Designing a minibinder for a YHS domain-containing protein

The target is a YHS domain-containing protein from Hyphomicrobiales, or possibly one domain of it.

Target sequence: MLAALAAAIFFGWSTVAQAGEPRIALKGYDPVAYFTDERPMVGDPQYQYEWDGAVYRFASAQHLTLFKADPDRYLPQYNNWCAASVAKGEKVHGNPEWWLVVDGRLYLFGRPIGPSLMSKDAGMKGRADENWPKVSGLPAPPLPDHMRGASQSQ

Starting binder sequence: SIIAQKDYTDEQLADIREYAEEVYEAYLKGELSEDEKIFPEPLKDIAAKTDDFDEAVDAIAKLLQ

This is the structural model for those sequences.
Amino acid sequence: MLAALAAAIFFGWSTVAQAGEPRIALKGYDPVAYFTDERPMVGDPQYQYEWDGAVYRFASAQHLTLFKADPDRYLPQYNNWCAASVAKGEKVHGNPEWWLVVDGRLYLFGRPIGPSLMSKDAGMKGRADENWPKVSGLPAPPLPDHMRGASQSQ
Amino acid sequence: SIIAQKDYTDEQLADIREYAEEVYEAYLKGELSEDEKIFPEPLKDIAAKTDDFDEAVDAIAKLLQ
């Protein structure tokens, strides 16, 4: 508290810069873990990195280092939206627990069936890629009931 | 190449089973979505073998794993 006030005086910045925290990306899940550990992992708050207006958390210092070097390599495609839904021209929240890596790129899904849908449909990636410019401009839907909770947003 | 999860946590398995309950209830009502119909034969086969709710749901949950 005193350090924050001293910093405000020193730099002349407003309390707005200290009043807000950037949102936590991916519900705090580690985007690197899907590639290194082949499973979802919740990141540790002690390994954080602010990038592109959001805070990312990592399960280890090594994952943080990997992400810093090339964030786009590890971030889910389609801005974390459900890949199966993007392939249909729709915008549905992805869930970090339901994922697939296809040709070195991470995809998220809203429901447990999603990974099976994509793994069994070789054309899904192509259709999602084709639809993404349009889908990216669609309004965000409300969170579904099975994903609701405090501070659960993309 | 594809990388998929091989070993689910207990929490993921519980979530899969909860989703499997939703799928079975939608099947019984004739309300399956297009995505849920990627396994029409397995769902018909399960329903033909049992009318016990928990047995059907457990079988559907296995298909999602």
């Amino acid at each position: 508290m005193l350090a924050a006030l001293a910093a405000a005086i020193f730099f002349g910045w407003s309390t707005v810069a200290q009043a807000g925290e950037p949102r936590i990306a991916l519900k705090g899940y580690d985007p690197v873990a899907y590639f290194t550990d082949e499973r979802p992992m919740v990141g540790d708050p002690q390994y954080q990195y602010e990038w592109d207006g959001a805070v990312y958390r990592f399960a280890s210092a090594q994952h943080l280092t990997l992400f810093k070097a090339d964030p786009d390599r590890y971030l889910p495609q389609y801005n974390n939206w459900c890949a199966a839904s993007v392939a249909k021209g729709e915008k549905v929240h992805g869930n970090p627990e339901w994922w697939l890596v296809v040709d070195g790129r991470l995809y998220l899904f809203g429901r447990p069936i999603g990974p099976s849908l994509m793994s069994k449909d070789a054309g899904m990636k192509g259709r999602a890629d084709e639809n993404w410019p349009k889908v990216s401009g669609l309004p965000a839907p409300p969170l579904p009931d099975h994903m609701r909770g405090a501070s659960q947003s993309q | 190449s594809i990388i998929a999860q091989k070993d689910y946590t207990d929490e993921q398995l519980a979530d899969i089973r909860e989703y499997a309950e939703e799928v079975y209830e939608a099947y019984l009502k004739g309300e399956l979505s297009e995505d849920e119909k990627i396994f029409p034969e397995p769902l018909k086969d399960i329903a033909a073998k049992t009318d016990d709710f928990d047995e059907a749901v457990d079988a559907i949950a296995k298909l999602l794993q």

Every structure and binding outcome here is predicted by computation rather than measured.

What verdict would you give a mutant that changes the binder's isoleucine 3 to lysine, aspartate 10 to glutamate, glutamate 11 to glycine and lysine 62 to glutamate? Favourable: predicted binding goes up, and this becomes the running best. Lys3, in the opening loop, keeps isoleucine's packing and its backbone hydrogen bond to target Val101, while adding a salt bridge to target Glu38. The other edited residues make no steady target contact, but no edit can be credited alone.

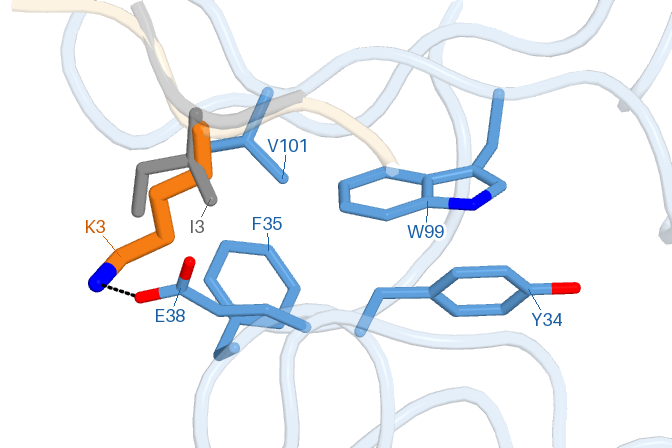
Isoleucine 3 to lysine, with the old side chain gray, the new one orange and target residues, including Glu38, Trp99 and Val101, blue. Only one of the repeated predictions is pictured each time, with dashes for its possible hydrogen bonds; the text goes by what most predictions agree on, which may be fewer bonds.

Is a mutant with isoleucine 16 to arginine, tyrosine 19 to glutamate, aspartate 35 to valine and leucine 64 to valine predicted to bind more or less avidly than the running best? Far less avidly, with no reliable binding pose. Previously, binder Ile16, Tyr19 and Leu64 together cover target Trp98, Pro112 and Ile113, while binder Asp35 pairs with target Lys88. Placing charges against that greasy surface and removing a salt bridge may both hurt.

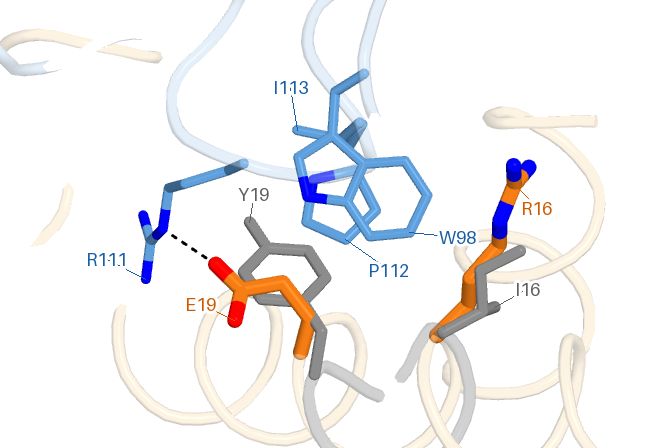
Tyrosine 19 to glutamate and isoleucine 16 to arginine, with target Trp98, Arg111, Pro112 and Ile113.

Is glutamate 36 to glutamine likely to harm binding? No, it is predicted to help, and it is carried forward. Either side chain, in the second helix, only grazes target Ile113, but binder Ile38 now reaches target Ser116. Removing a charge beside a hydrophobic residue may let this helix settle better.

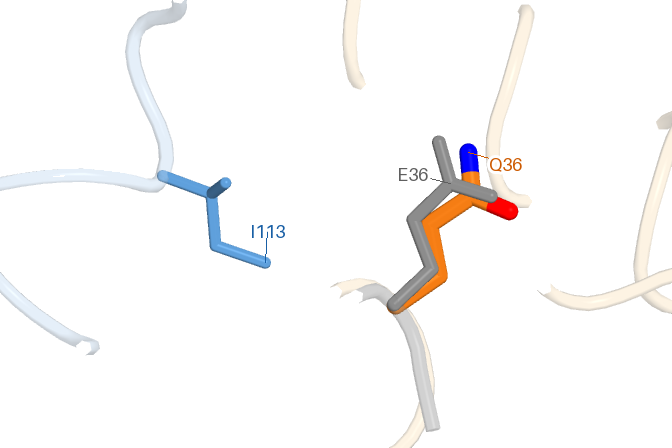
Glutamate 36 to glutamine, beside target Ile113.

Is combining lysine 3 to methionine, glutamine 5 to isoleucine, glutamine 12 to arginine and phenylalanine 39 to leucine an upgrade? No, it is a large predicted downgrade, and the binder cannot be placed with confidence. In the running best, Lys3 pairs with target Glu38, Gln5 and Gln12 hydrogen-bond to target Trp99 and Glu97 respectively, and Phe39 rests against target Lys120. Disrupting those polar links together is a plausible cause.

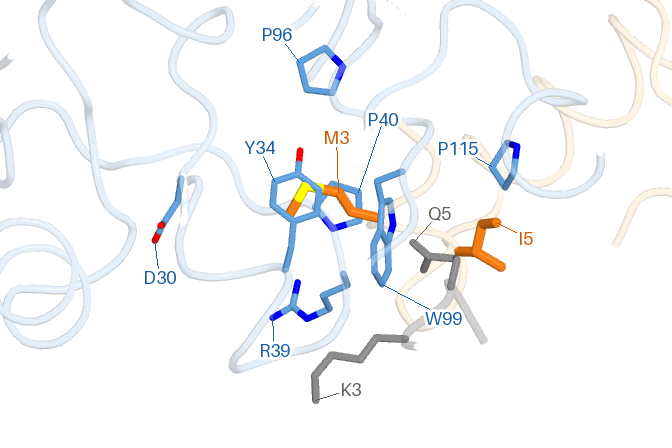
Lysine 3 to methionine and glutamine 5 to isoleucine, laid onto the earlier pose near target Tyr34, Arg39 and Trp99.

Would glutamate 10 to aspartate, glycine 11 to aspartate, glutamine 12 to aspartate and leucine 43 to isoleucine be a step backward? Yes, modelled binding worsens sharply. Of these positions, only 12, in the first helix, steadily touches the target. The shorter Asp12 trades hydrogen bonds with target Glu97 for bonding to Trp98, perhaps because the acids repel. The binder shifts, and its Gln5 loses the hydrogen bond to target Trp99.

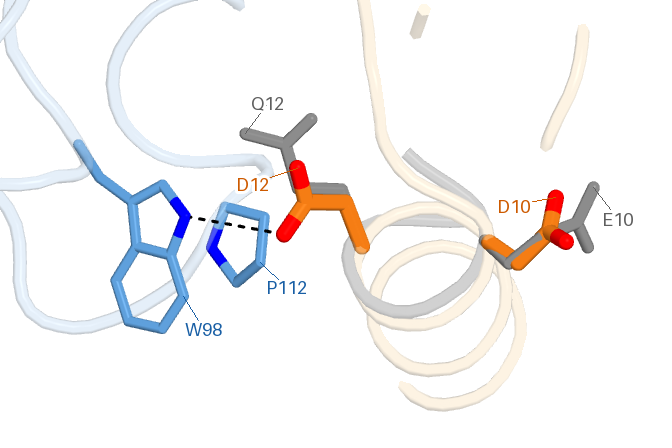
Glutamine 12 to aspartate and glutamate 10 to aspartate near target Trp98 and Pro112, with the old binder laid onto the new pose.

Better, worse or tie: how would you tag aspartate 15 to methionine, tyrosine 19 to tryptophan, glutamate 22 to aspartate and isoleucine 38 to phenylalanine? Far worse, by prediction. Binder Asp22 keeps its charge but loses the salt bridge to target Arg111, probably for lack of reach, and Trp19 also loses touch with that arginine. Binder Phe38 retains target Ile113 but gives up Ser116 and Leu117. New packing between binder Met15 and target Glu97 does not compensate.

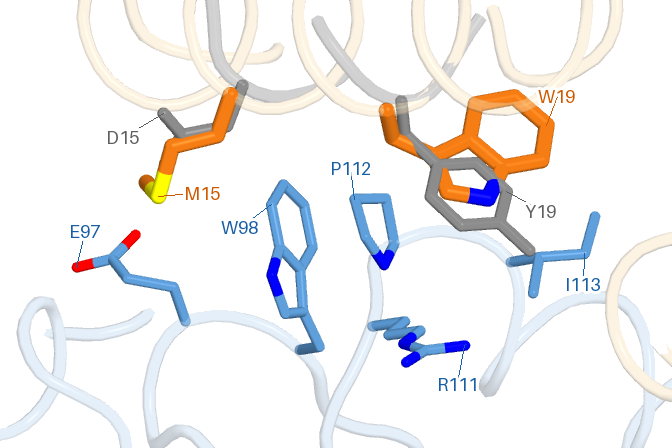
Tyrosine 19 to tryptophan and aspartate 15 to methionine, with target Glu97, Trp98, Arg111, Pro112 and Ile113.

What is your verdict on glycine 11 to aspartate alone? Unfavourable: computed binding goes down. Where glycine makes no steady contact, Asp11 leans on target Trp98, and the pose shifts. Binder Asp15 gains a salt bridge to target Arg111, but binder Gln5 and Tyr8 leave target Trp99 and Trp98 respectively. The new ion pair apparently cannot pay for the rearrangement.

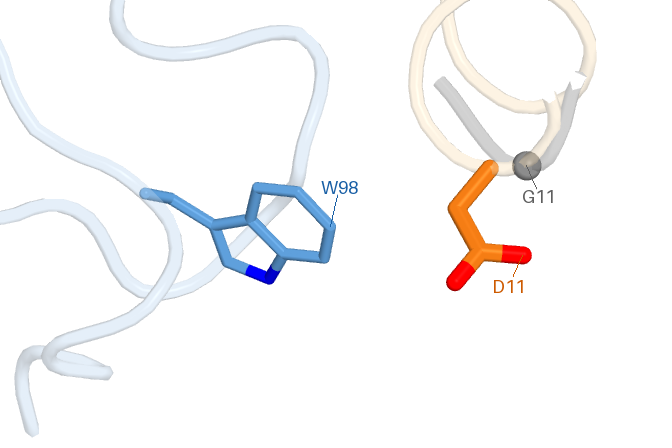
Glycine 11 to aspartate beside target Trp98, with the old binder laid onto the new pose.

Should the proline 40 to glutamate mutant bind more or less avidly? More avidly, according to the prediction, so it becomes the running best. Neither residue steadily touches the target, and binder Phe39 loses contact with target Lys120, so the contacts do not explain the gain. Proline restricts the backbone, and replacing it may relax the second helix.

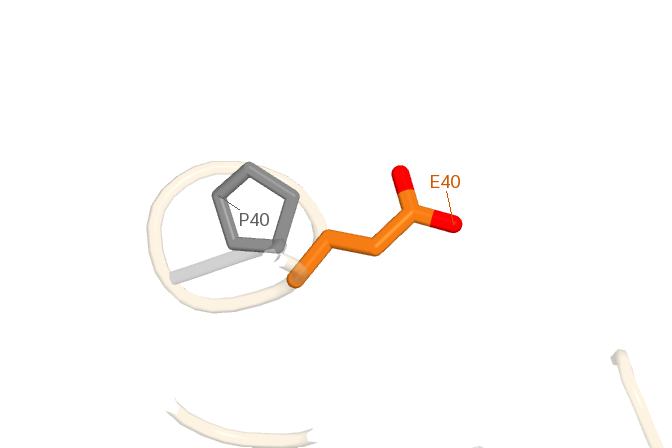
Proline 40 to glutamate, with no target residue close enough to draw.

Are isoleucine 2 to valine, aspartate 15 to threonine, leucine 63 to arginine and leucine 64 to valine likely to be harmful together? Yes, predicted binding weakens. Binder positions 2, 15 and 63 keep their partners, but the smaller Val64, in the third helix, touches target Pro112 instead of Ile113. Binder Ile38 also loses target Ser116, so looser packing may be responsible.

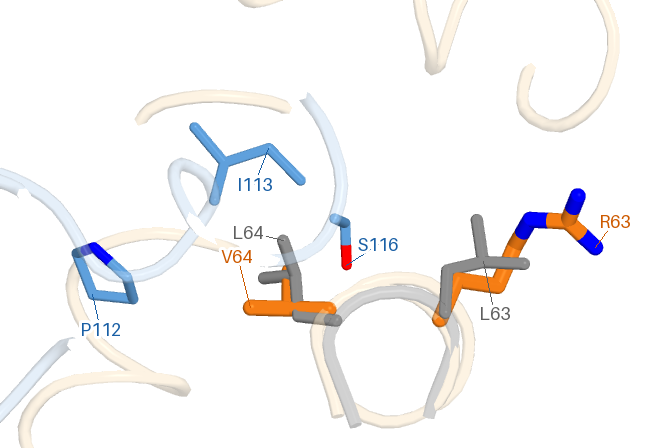
Leucine 64 to valine and leucine 63 to arginine, with target Pro112, Ile113 and Ser116.

Is glutamate 22 to tyrosine an upgrade over the running best? No, it is a steep downgrade in modelled binding. The first helix loses its salt bridge to target Arg111, and Tyr22 finds no steady partner. Binder Tyr19 gains a hydrogen bond to that arginine, but a neutral partner seems a poor substitute for a carboxylate. Together with the earlier aspartate mutant, this suggests that both charge and length matter.

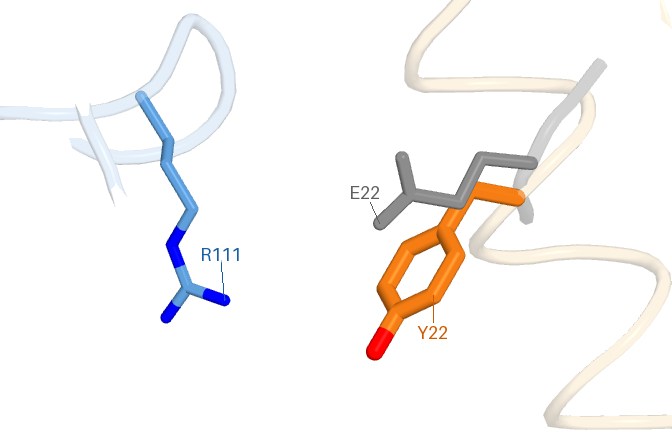
Glutamate 22 to tyrosine, beside target Arg111.

Would tyrosine 8 to arginine, glutamate 34 to glycine, isoleucine 38 to phenylalanine and leucine 63 to methionine set the binder back? Yes, expected binding falls a long way. Binder Phe38 leaves target Ile113 and Ser116 for Lys120 and Asp121, keeping Leu117. The other edited residues touch the target lightly at most. The ring may fit poorly and glycine may loosen the second helix, but these effects cannot be separated.

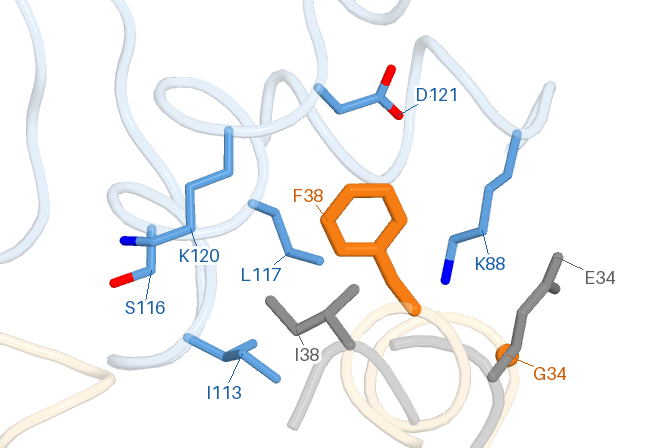
Isoleucine 38 to phenylalanine and glutamate 34 to glycine, with target Lys88, Ile113, Ser116, Leu117, Lys120 and Asp121.

Which tag fits glutamate 34 to threonine: better, worse or tie? Worse in predicted binding. Neither side chain holds a target contact. Elsewhere, binder Phe39 gains target Ser116 and Lys120 while binder Lys3 loses target Phe35, which offers no clear explanation. Threonine, like the glycine tried here, favors helices less than glutamate does, so the cost may lie in the binder's own fold.

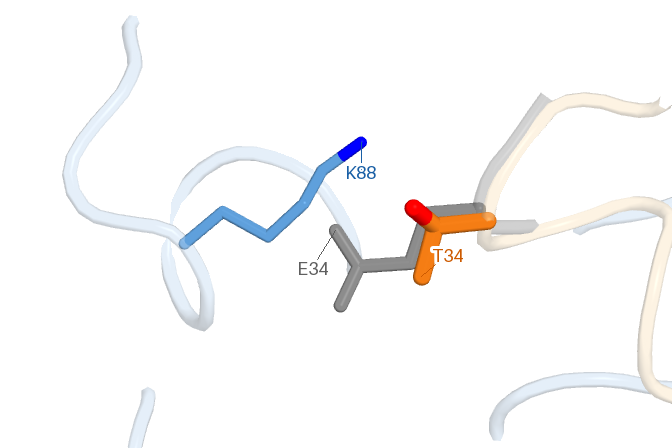
Glutamate 34 to threonine, with target Lys88.

What verdict would you give tyrosine 19 to isoleucine? Unfavourable: modelled binding drops. Ile19 still sits against target Pro112 and Ile113 but no longer reaches Arg111, and binder Ile38 slips off target Ile113 and Ser116. Tryptophan also misses that arginine, suggesting that tyrosine offers a fit that hydrophobicity alone does not supply.

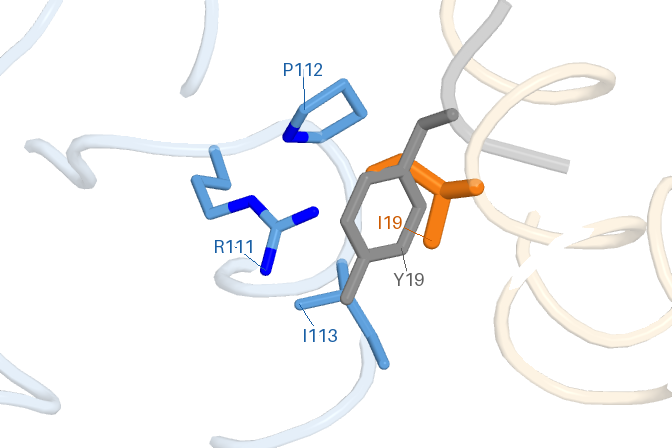
Tyrosine 19 to isoleucine, with target Arg111, Pro112 and Ile113.

Is the aspartate 35 to phenylalanine mutant expected to bind more or less avidly? Far less avidly. Phe35 lies against target Ala84, Lys88 and Leu117, but cannot form aspartate's salt bridge with the lysine. Nearby, binder Ile38 loses target Ile113 and Ser116. Extra hydrophobic bulk seems a poor trade for a charge pair that may position the second helix.

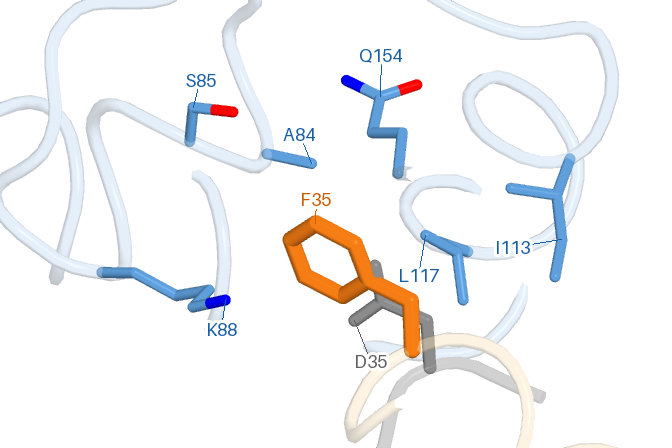
Aspartate 35 to phenylalanine, with target residues including Ala84, Lys88, Ile113 and Leu117.

Is combining lysine 3 to isoleucine, glycine 11 to arginine, aspartate 15 to glutamate and glutamate 41 to aspartate likely to be harmful? No, it is predicted to be about neutral, and the running best stays. Binder Ile3 loses the salt bridge to target Glu38 and contact with Phe35, but keeps the backbone bond to Val101. Binder Glu15 adds a hydrogen bond to target Trp98, while positions 11 and 41 make no steady contact. Either that salt bridge matters little or the other edits offset its loss.

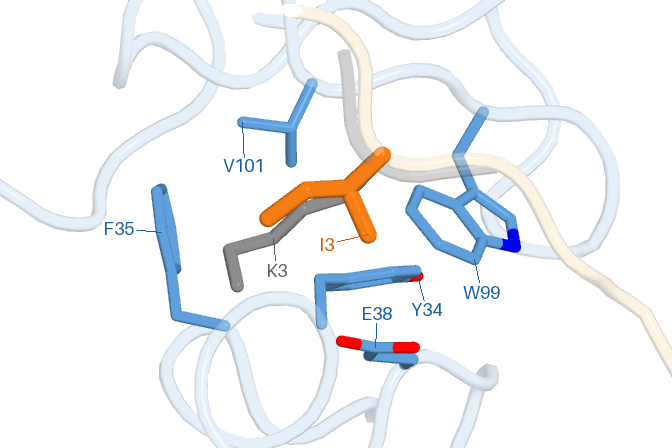
Lysine 3 to isoleucine, with target Tyr34, Phe35, Glu38, Trp99 and Val101.

Is isoleucine 2 to leucine an upgrade? No, it is a sideways move in predicted binding and is not kept. Both side chains rest on target Leu100, so this loop position seems to accept either hydrophobic shape.

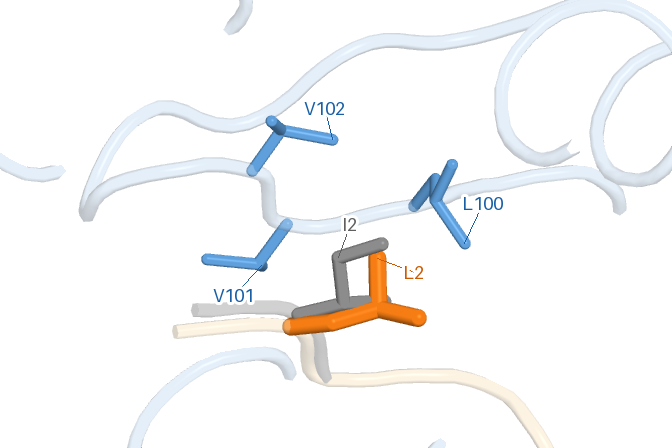
Isoleucine 2 to leucine, with target Leu100, Val101 and Val102.

The best design overall carries isoleucine 3 to lysine, aspartate 10 to glutamate, glutamate 11 to glycine, glutamate 36 to glutamine, proline 40 to glutamate and lysine 62 to glutamate. It is predicted to bind far better than the start, with a confidently modelled interface.

Final binder sequence: SIKAQKDYTEGQLADIREYAEEVYEAYLKGELSEDQKIFEEPLKDIAAKTDDFDEAVDAIAELLQ

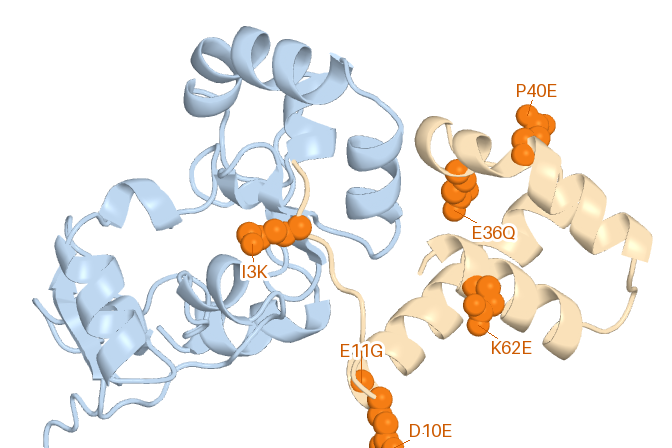
The whole final complex, with the target pale blue, the binder pale orange and side chains that differ from the start as orange spheres.

The predictions favor a binder whose opening loop forms backbone hydrogen bonds with target Val101 and Asp103, with isoleucine or leucine at position 2 and lysine, or perhaps isoleucine, at 3. Binder Gln5 and Gln12 supply hydrogen bonds to target Trp99 and Glu97, and binder Asp15 and Ile16 cover target Trp98. Around target Ile113, the favored binder residues are Tyr19, Ile38, Phe39 and Leu64, with neutral Gln36 at the edge. The clearest preferences are for two acids: Glu22 facing target Arg111, and Asp35 facing target Lys88.

The predictions argue against replacing those acids with aromatic rings, trading Tyr19 for isoleucine or placing aspartate at 11, and less certainly against phenylalanine at 38. They also favor glutamate at binder positions 34 and 40, where supporting the helix may matter even without a steady target contact.